Antibody mutations against a WXG100 family protein

The binder, an antibody Fv, covers a helical surface of a WXG100 family type VII secretion target from Acetobacteraceae, where hydrophobic side chains lie alongside basic ones. All structures and binding effects here come from computer prediction, with none measured in a laboratory.

Target: MTVDDQAIVQEQLRQALDAFQKLQTLVLDAHRRLKGLPPAQVEAFWNGQGRRIDATLRSSAMQVEAAFKAFSATGQVASAKDRHLVTEARRYLAEGP

Starting binder: VH: EVQLVESGGGLVKPGGSLKLSCAASGFTISGDDMSWVRQTPEKRLELVAHINSDGSSKYYPDTVKGRFTISRDNAKNTLYLQMSSLKSEDTAMYYCTRETLTIYYMVYWGQGTTLTVSS VL: DIVMTQSHKFMSTSVGDRVSITCKASQDILFFLAWYQQRPGQSPKLLIYSLFLRATGVPDRFTGSGSGTDFTFTISSVQAEDLAVYYCQQDFGNQRTFGGGTKLEIK

The predicted pose of the binder on its target:
């Protein structure tokens, strides 16, 4: 494992974690914004385009898991903050939809 | 290799009818939502039809509702667009598009087939 | 209907420049926004979905940002192959409306 390879997997982990955390924030904000809409519109949204949210979150969490495995294989140690985010992603994957 | 190949475009007079086909290869369409998107000569893009994976749900914008019908034949791995009562404003390049199960956006696009509606 | 407006039809830039393309929605579309690239003679290609997520194989010089109704697509260091028309698309409603496109010209 070269120094360049270690930097590549470290950056991949950073990007995956940032995307997952940002996406969680966007999903919480979307739920908040939808509260003021008529129940029928909210139901139609979640039965339609809103179904993508779980798939998108799950895909992002899977990317975190893959990136963390590659990172750990280099022998590098993630920060406590990054390990917490990995744990959140793993919990999401384990719980299912 | 994933490919979407549109065919059936051509020159049609106003009021005419035409059926477009989209042959898929390198994957099976049975699991995917699919759409037709057209691009006008002015380069504007417009969704003209959407169909879910089993064909139970279809969507059309008002500009084509009642005139266009999307259908799929999963056994033949083919998507169709039946167009009738064609107008000059239907002149466009028509693209077949595929959404993946993990990303519900138009990830794969065909090369397109051209429809010209002219006297 | 949700209208997507790209106020600039043309933008001129040079290789190495940072460029930003804007898109405005007629109503709040949350984070359901995508960006497509169409190079001359090619079909549209998805670059960005869900506001900021890059599609597979898309370089990290392409980014998306914004919120609600105001959205920005940025190329951090323009390359010659970035000559294209860029389209935004809302995916909040079933119409999945596209913006009018912004053609990026490279000097």
């Amino acid at each position: 494992m070269t120094v360049d390879d270690q930097a590549i997997v470290q950056e991949q982990l950073r990007q995956a974690l940032d995307a997952f955390q940002k996406l969680q924030t966007l999903v919480l904000d979307a739920h908040r914004r939808l509260k003021g809409l008529p129940p029928a519109q909210v139901e139609a949204f979640w039965n339609g385009q809103g179904r993508r949210i779980d798939a998108t979150l799950r895909s992002s969490a899977m990317q975190v898991e893959a990136a963390f495995k590659a990172f750990s294989a280099t022998g590098q140690v993630a920060s406590a903050k990054d390990r917490h985010l990995v744990t959140e992603a793993r919990r999401y994957l384990a719980e299912g939809p | 290799e994933v490919q979407l190949v549109e065919s059936g475009g051509g020159l049609v007079k106003p009021g005419g009818s035409l059926k477009l086909s989209c042959a898929a290869s390198g994957f099976t369409i049975s699991g995917d939502d699919m759409s037709w998107v057209r691009q006008t000569p002015e380069k504007r893009l417009e969704l003209v039809a959407h169909i879910n994976s089993d064909g139970s749900s279809k969507y059309y914008p008002d500009t084509v509702k009642g005139r266009f019908t999307i259908s799929r034949d999963n056994a033949k791995n083919t998507l169709y667009l039946q167009m009738s009562s064609l107008k000059s404003e239907d002149t466009a390049m028509y693209y077949c598009t595929r959404e993946t199960l993990t990303i519900y956006y138009m990830v794969y696009w065909g090369q397109g087939t051209t429809l010209t509606v002219s006297s | 209907d949700i209208v997507m407006t790209q106020s600039h039809k043309f933008m001129s830039t040079s290789v190495g420049d940072r460029v930003s393309i804007t898109c405005k929605a007629s109503q709040d579309i949350l984070f359901f926004l995508a960006w497509y690239q169409q190079r001359p003679g090619q079909s549209p290609k998805l670059l960005i979905y869900s506001l900021f997520l890059r599609a597979t194989g898309v370089p990290d010089r392409f980014t998306g940002s914004g919120s609600g109704t105001d959205f920005t697509f940025t190329i951090s260091s323009v390359q010659a192959e970035d000559l294209a028309v860029y389209y935004c698309q809302q995916d909040f409603g079933n119409q999945r409306t596209f913006g009018g496109g912004t053609k990026l010209e490279i000097k």

Numbering runs sequentially along each chain. Binder residues are marked heavy or light; all others belong to the target. Each mutant is compared with the reference, the best design so far, initially the starting binder.

1. What happens to affinity when light Phe31Ile and Phe32Met are introduced? Prediction: it falls. Light Ile31 keeps Leu26 and Ile53 but loses Val27, while light Met32 trades Phe45 for Gln49 and Arg52. Thinner hydrophobic coverage by CDR-L1 may outweigh the new hydrogen bonds elsewhere.

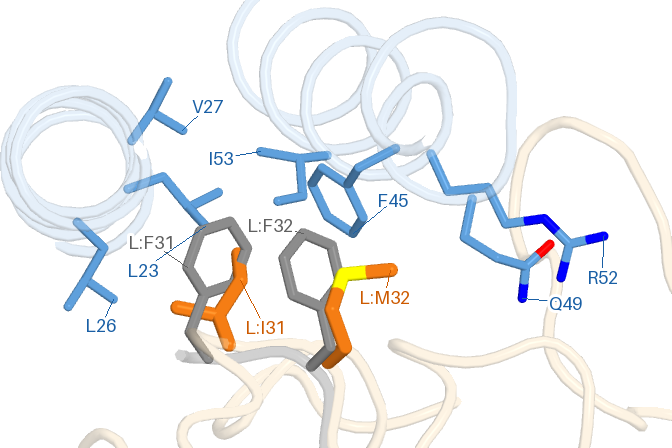
Light Phe31Ile and Phe32Met near Leu26, Val27, Phe45 and Ile53, with old side chains gray, new ones orange and target residues blue. These views use one predicted model apiece and draw its polar contacts as dashes; the text follows the consensus of the predictions, so the two can differ.

2. Are light Phe31Tyr and Leu51Ala harmful or helpful to the complex? Prediction: very harmful. Light Tyr31 holds Leu26 but loses Val27 and Ile53, and the pose shifts. In CDR-L2, light Leu51 rests against Leu26, which alanine is probably too short to reach.

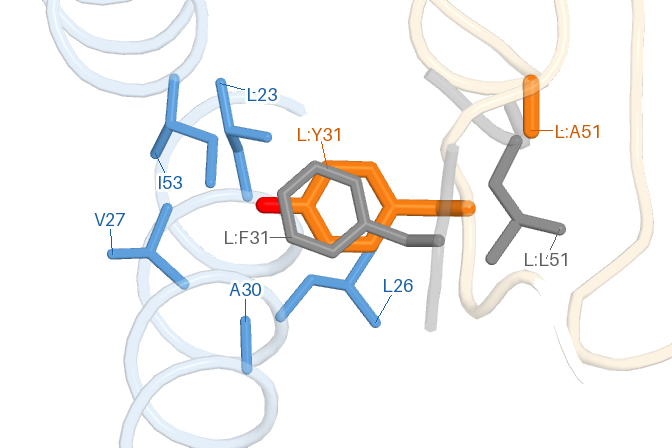
Light Phe31Tyr and Leu51Ala near Leu26, Val27 and Ile53.

3. What do heavy Glu99Asp and light Phe31Tyr do to the strength of the complex? Prediction: nothing notable, so the reference stands. The shorter acid in CDR-H3 loses the salt bridge to Arg52, and light Tyr31 loses Ile53. New Arg52 contacts from heavy Tyr105, light Phe32 and light Asp91 may compensate. Tyrosine's tolerance here casts suspicion on light Ala51 in the previous mutant.

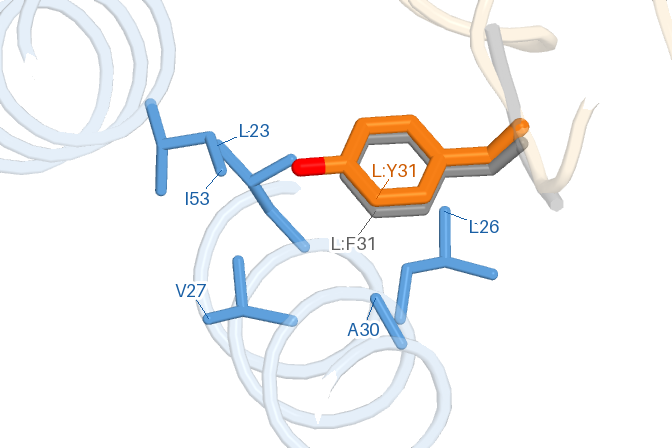
Light Phe31Tyr near Leu26, Val27 and Ile53.

4. Do light Phe32Tyr and Leu51Tyr render the binder less effective? Prediction: yes, far less. The original residues cover Phe45, Ile53 and Leu26. Burying hydroxyls there could be costly, but the mutant has no reliable placement, so contacts cannot settle the cause.

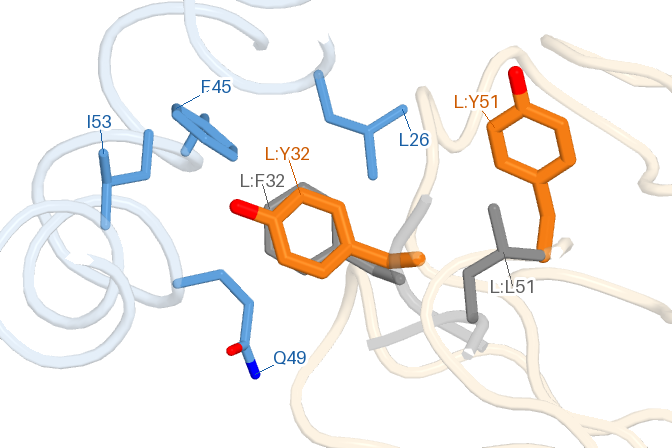
Light Phe32Tyr and Leu51Tyr near Leu26, Phe45 and Ile53.

5. Is complex formation favoured or disfavoured by light Leu51Phe and Arg96Trp? Prediction: favoured, and this mutant becomes the reference. Light Phe51 keeps Leu26 and adds Lys22, whose long hydrocarbon stem suits a ring. In CDR-L3, light Trp96 removes a positive charge beside Arg52 but only grazes it. Heavy Gly31, Asp33 and Leu101 also engage Arg51, so the credit cannot be assigned to either mutation.

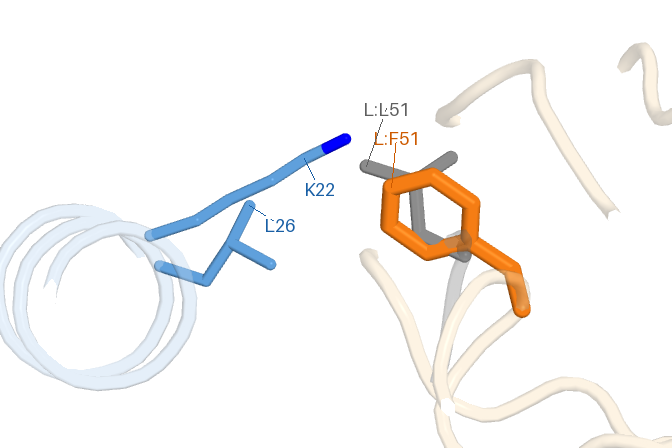
Light Leu51Phe near Lys22 and Leu26.

6. Is binding better after heavy Glu99His and light Phe51Ser? Prediction: no, it is much worse. Histidine gives up the salt bridge to Arg52, and small, polar serine leaves Lys22 and Leu26. Neither keeps a stable target contact, and the heavy chain loses part of its hold on Arg51.

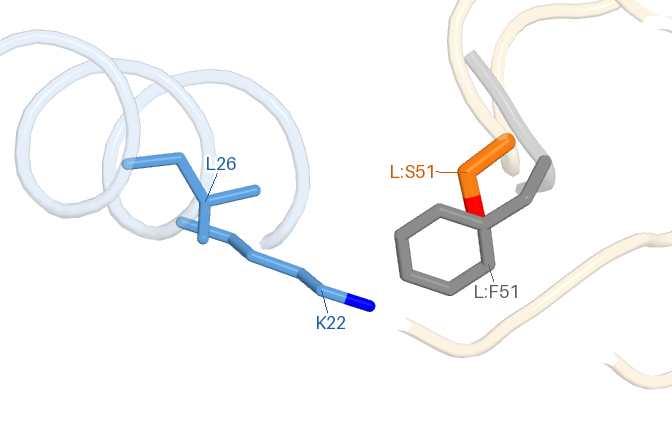
Light Phe51Ser near Lys22 and Leu26.

7. How does affinity respond to heavy Thr102Arg and light Leu53Tyr? Prediction: it falls sharply. Heavy Thr102 skims Arg51 and Arg58, where another arginine might be repelled; light Leu53 lies against Leu23, where tyrosine might crowd. Both ideas are conjecture, since no dependable pose emerges.

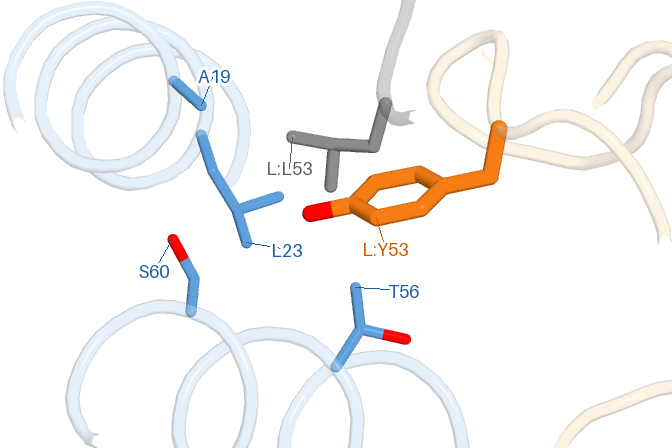
Light Leu53Tyr near Ala19, Leu23 and Thr56.

8. Do heavy Glu99Tyr and Leu101Val harm or help the complex? Prediction: they harm it greatly. Tyrosine removes the charge that pairs with Arg52, and valine shortens a side chain lying along Arg51 and Arg52. The binder's position becomes too uncertain to show which matters.

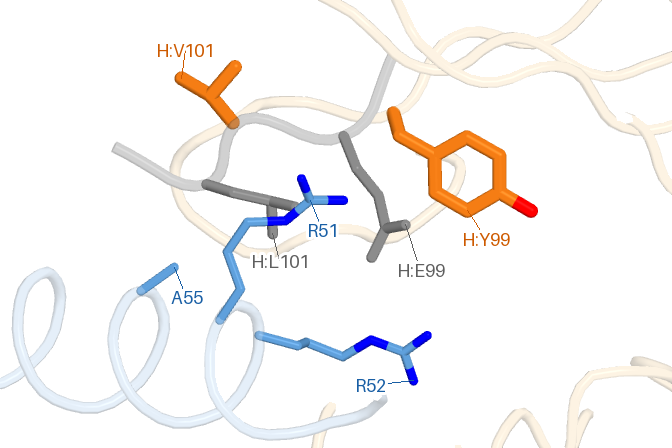
Heavy Glu99Tyr and Leu101Val near Arg51, Arg52 and Ala55.

9. What do light Phe31Tyr and Phe52Tyr do to the strength of the complex? Prediction: they weaken it severely. Light Phe52 spans Ala19, Lys22, Leu23 and Leu26, whereas tyrosine holds none of them, perhaps because its hydroxyl suits this nonpolar patch poorly. The pose moves: light Tyr31 leaves Val27 and hydrogen-bonds to Asp29 and Arg33, while heavy Glu99 parts from Arg52.

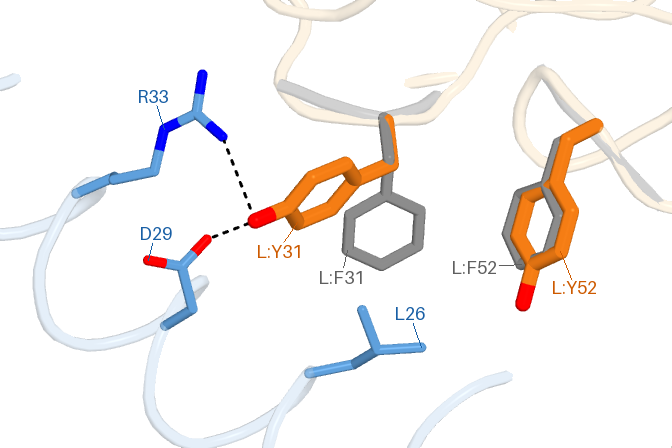
Light Phe31Tyr and Phe52Tyr near Leu26, Asp29 and Arg33, with the old binder laid onto the new pose.

10. Do heavy Tyr105Ile and light Leu30Phe make the binder less effective? Prediction: yes, less effective. Light Phe30 keeps Ala30 and Arg33 and adds Phe45, but light Phe31 slips off Val27. Heavy Ile105 touches Ala55 and Ser59 yet lacks the tyrosine's packing on Arg52 and backbone hydrogen bond to Ser59. The losses apparently outweigh the gains.

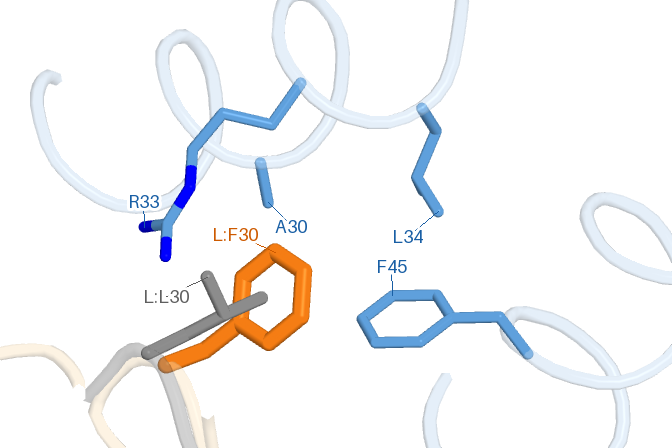
Light Leu30Phe near Ala30, Arg33 and Phe45.

11. Is complex formation favoured or disfavoured by light Phe52Leu and Gly93Lys? Prediction: strongly disfavoured. Light Leu52 retains Ala19, Lys22 and Leu23 but misses Leu26, suggesting that the ring's reach matters. Light Lys93, like the glycine, only brushes Gln49. The binder shifts, breaking the heavy chain's salt bridges to Arg51 and Arg52.

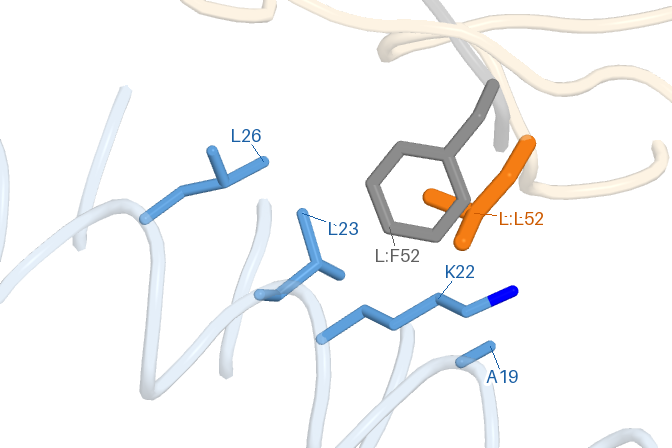
Light Phe52Leu near Ala19, Lys22, Leu23 and Leu26.

12. Is binding better after heavy Leu101Tyr and Tyr104Phe? Prediction: no, far worse. A bulky ring replaces the leucine against Arg51 and Arg52, and the residue against Ser59 loses its hydroxyl. With no trustworthy pose, the cause stays open.

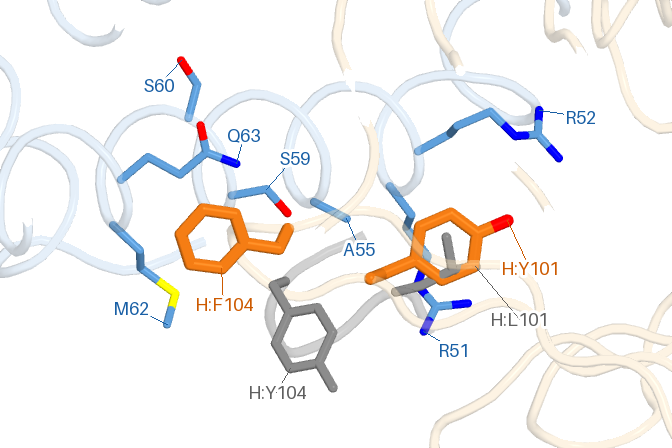
Heavy Leu101Tyr and Tyr104Phe near Arg51, Arg52 and Ser59, with the mutant laid onto the reference pose.

13. What happens to affinity with heavy Gly31Asp and light Phe32Leu? Prediction: it rises, and both mutations enter the reference. Light Leu32 keeps Phe45 and Ile53 while releasing Gln49, so a ring seems unnecessary here. In CDR-H1, heavy Asp31 loses the glycine's backbone hydrogen bond to Arg51 and has no lasting contact. The mutated sites hardly explain the gain, though heavy Leu101 adds a backbone hydrogen bond to Arg58 and light Phe31 reaches Leu23.

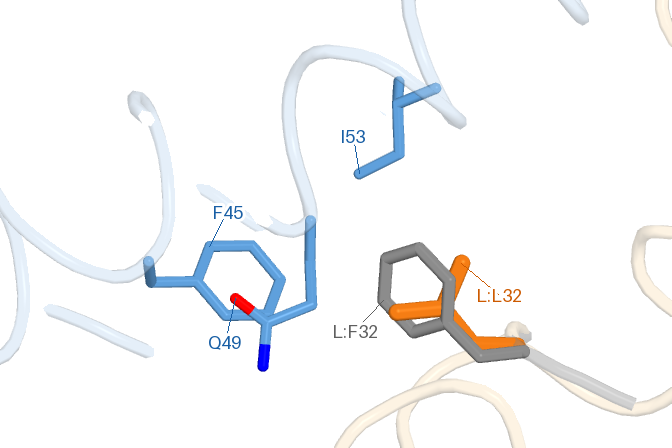
Light Phe32Leu near Phe45, Gln49 and Ile53.

14. Are light Asp91Met and Trp96Arg harmful or helpful? Prediction: helpful, and both are carried forward. Light Met91 gives up the salt bridge to Arg52 but still packs against it, and forms backbone hydrogen bonds with Gln49 and Arg52. The restored light Arg96 hydrogen-bonds to Gln49, despite its like charge near Arg52. Heavy Tyr104 takes over from heavy Leu101 against Arg51 and Arg52. Packing and hydrogen bonding may matter more here than charge alone.

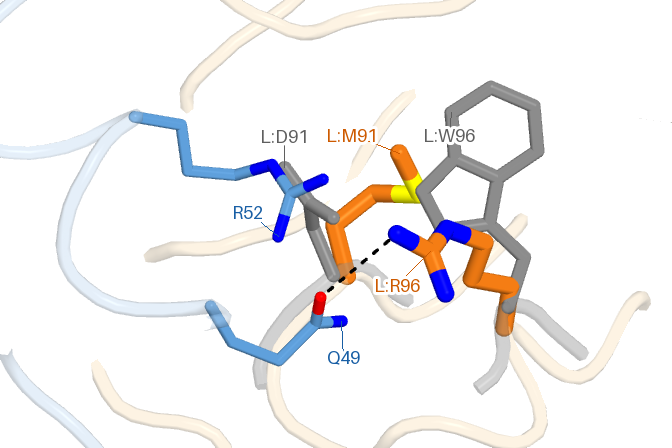
Light Asp91Met and Trp96Arg near Gln49 and Arg52.

15. What do light Phe52Ala and Met91Leu do to the strength of the complex? Prediction: they weaken it greatly. Light Leu91 reproduces the methionine's contacts, whereas light Ala52 vacates the patch from Ala19 to Leu26, and light Phe51 loses Lys22. The missing ring is the likelier cause.

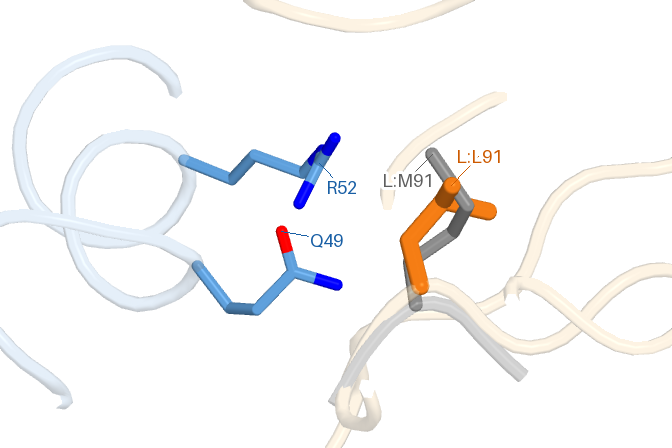
Light Met91Leu near Gln49 and Arg52.

16. Do heavy Thr102Val and light Asn94Lys render the binder less effective? Prediction: no, about equally effective, and the reference stays. Valine, like the similarly shaped threonine, only grazes Ala55, Thr56 and Ser59. Light Lys94 rests more firmly against Gln49 than asparagine does, without evident benefit.

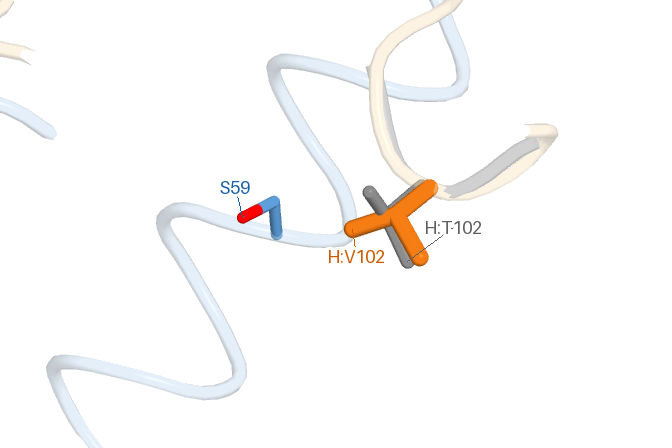
Heavy Thr102Val near Ser59.

The best design is mutant 14, predicted to bind far better than the start, with a confidently modelled interface. It carries heavy Gly31Asp and light Phe32Leu, Leu51Phe and Asp91Met.

Final binder: VH: EVQLVESGGGLVKPGGSLKLSCAASGFTISDDDMSWVRQTPEKRLELVAHINSDGSSKYYPDTVKGRFTISRDNAKNTLYLQMSSLKSEDTAMYYCTRETLTIYYMVYWGQGTTLTVSS VL: DIVMTQSHKFMSTSVGDRVSITCKASQDILFLLAWYQQRPGQSPKLLIYSFFLRATGVPDRFTGSGSGTDFTFTISSVQAEDLAVYYCQQMFGNQRTFGGGTKLEIK

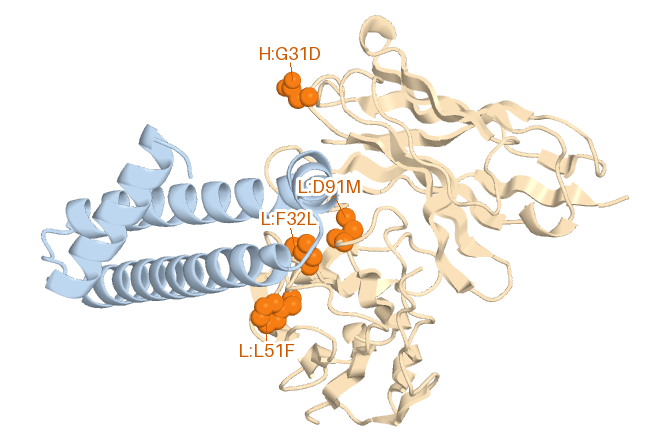
The whole final complex, with the target pale blue, the binder pale orange and side chains that differ from the start as orange spheres.

What does this target want? The predictions favour broad hydrophobic cover from the light chain: Phe52 across Ala19, Lys22, Leu23 and Leu26, Phe51 beside it, and Phe31 on Leu26, Val27 and Ile53. Leucines suit light positions 30 and 32, joining light Phe92 around Phe45.

At the target's arginines they favour acids and close packing. Light Asp28 pairs with Arg33, heavy Asp33 with Arg51 and heavy Glu99 with Arg52, although one mutant loses that last bridge without apparent cost. Heavy Tyr104, heavy Tyr105 and light Met91 lie against Arg52, while CDR-L3 hydrogen-bonds to Gln49.

The predictions argue against replacing light Phe52, even with tyrosine, against small or hydroxyl-bearing residues at light 51, and against histidine or tyrosine at heavy 99. Because the mutations come in pairs, each of these preferences remains an inference.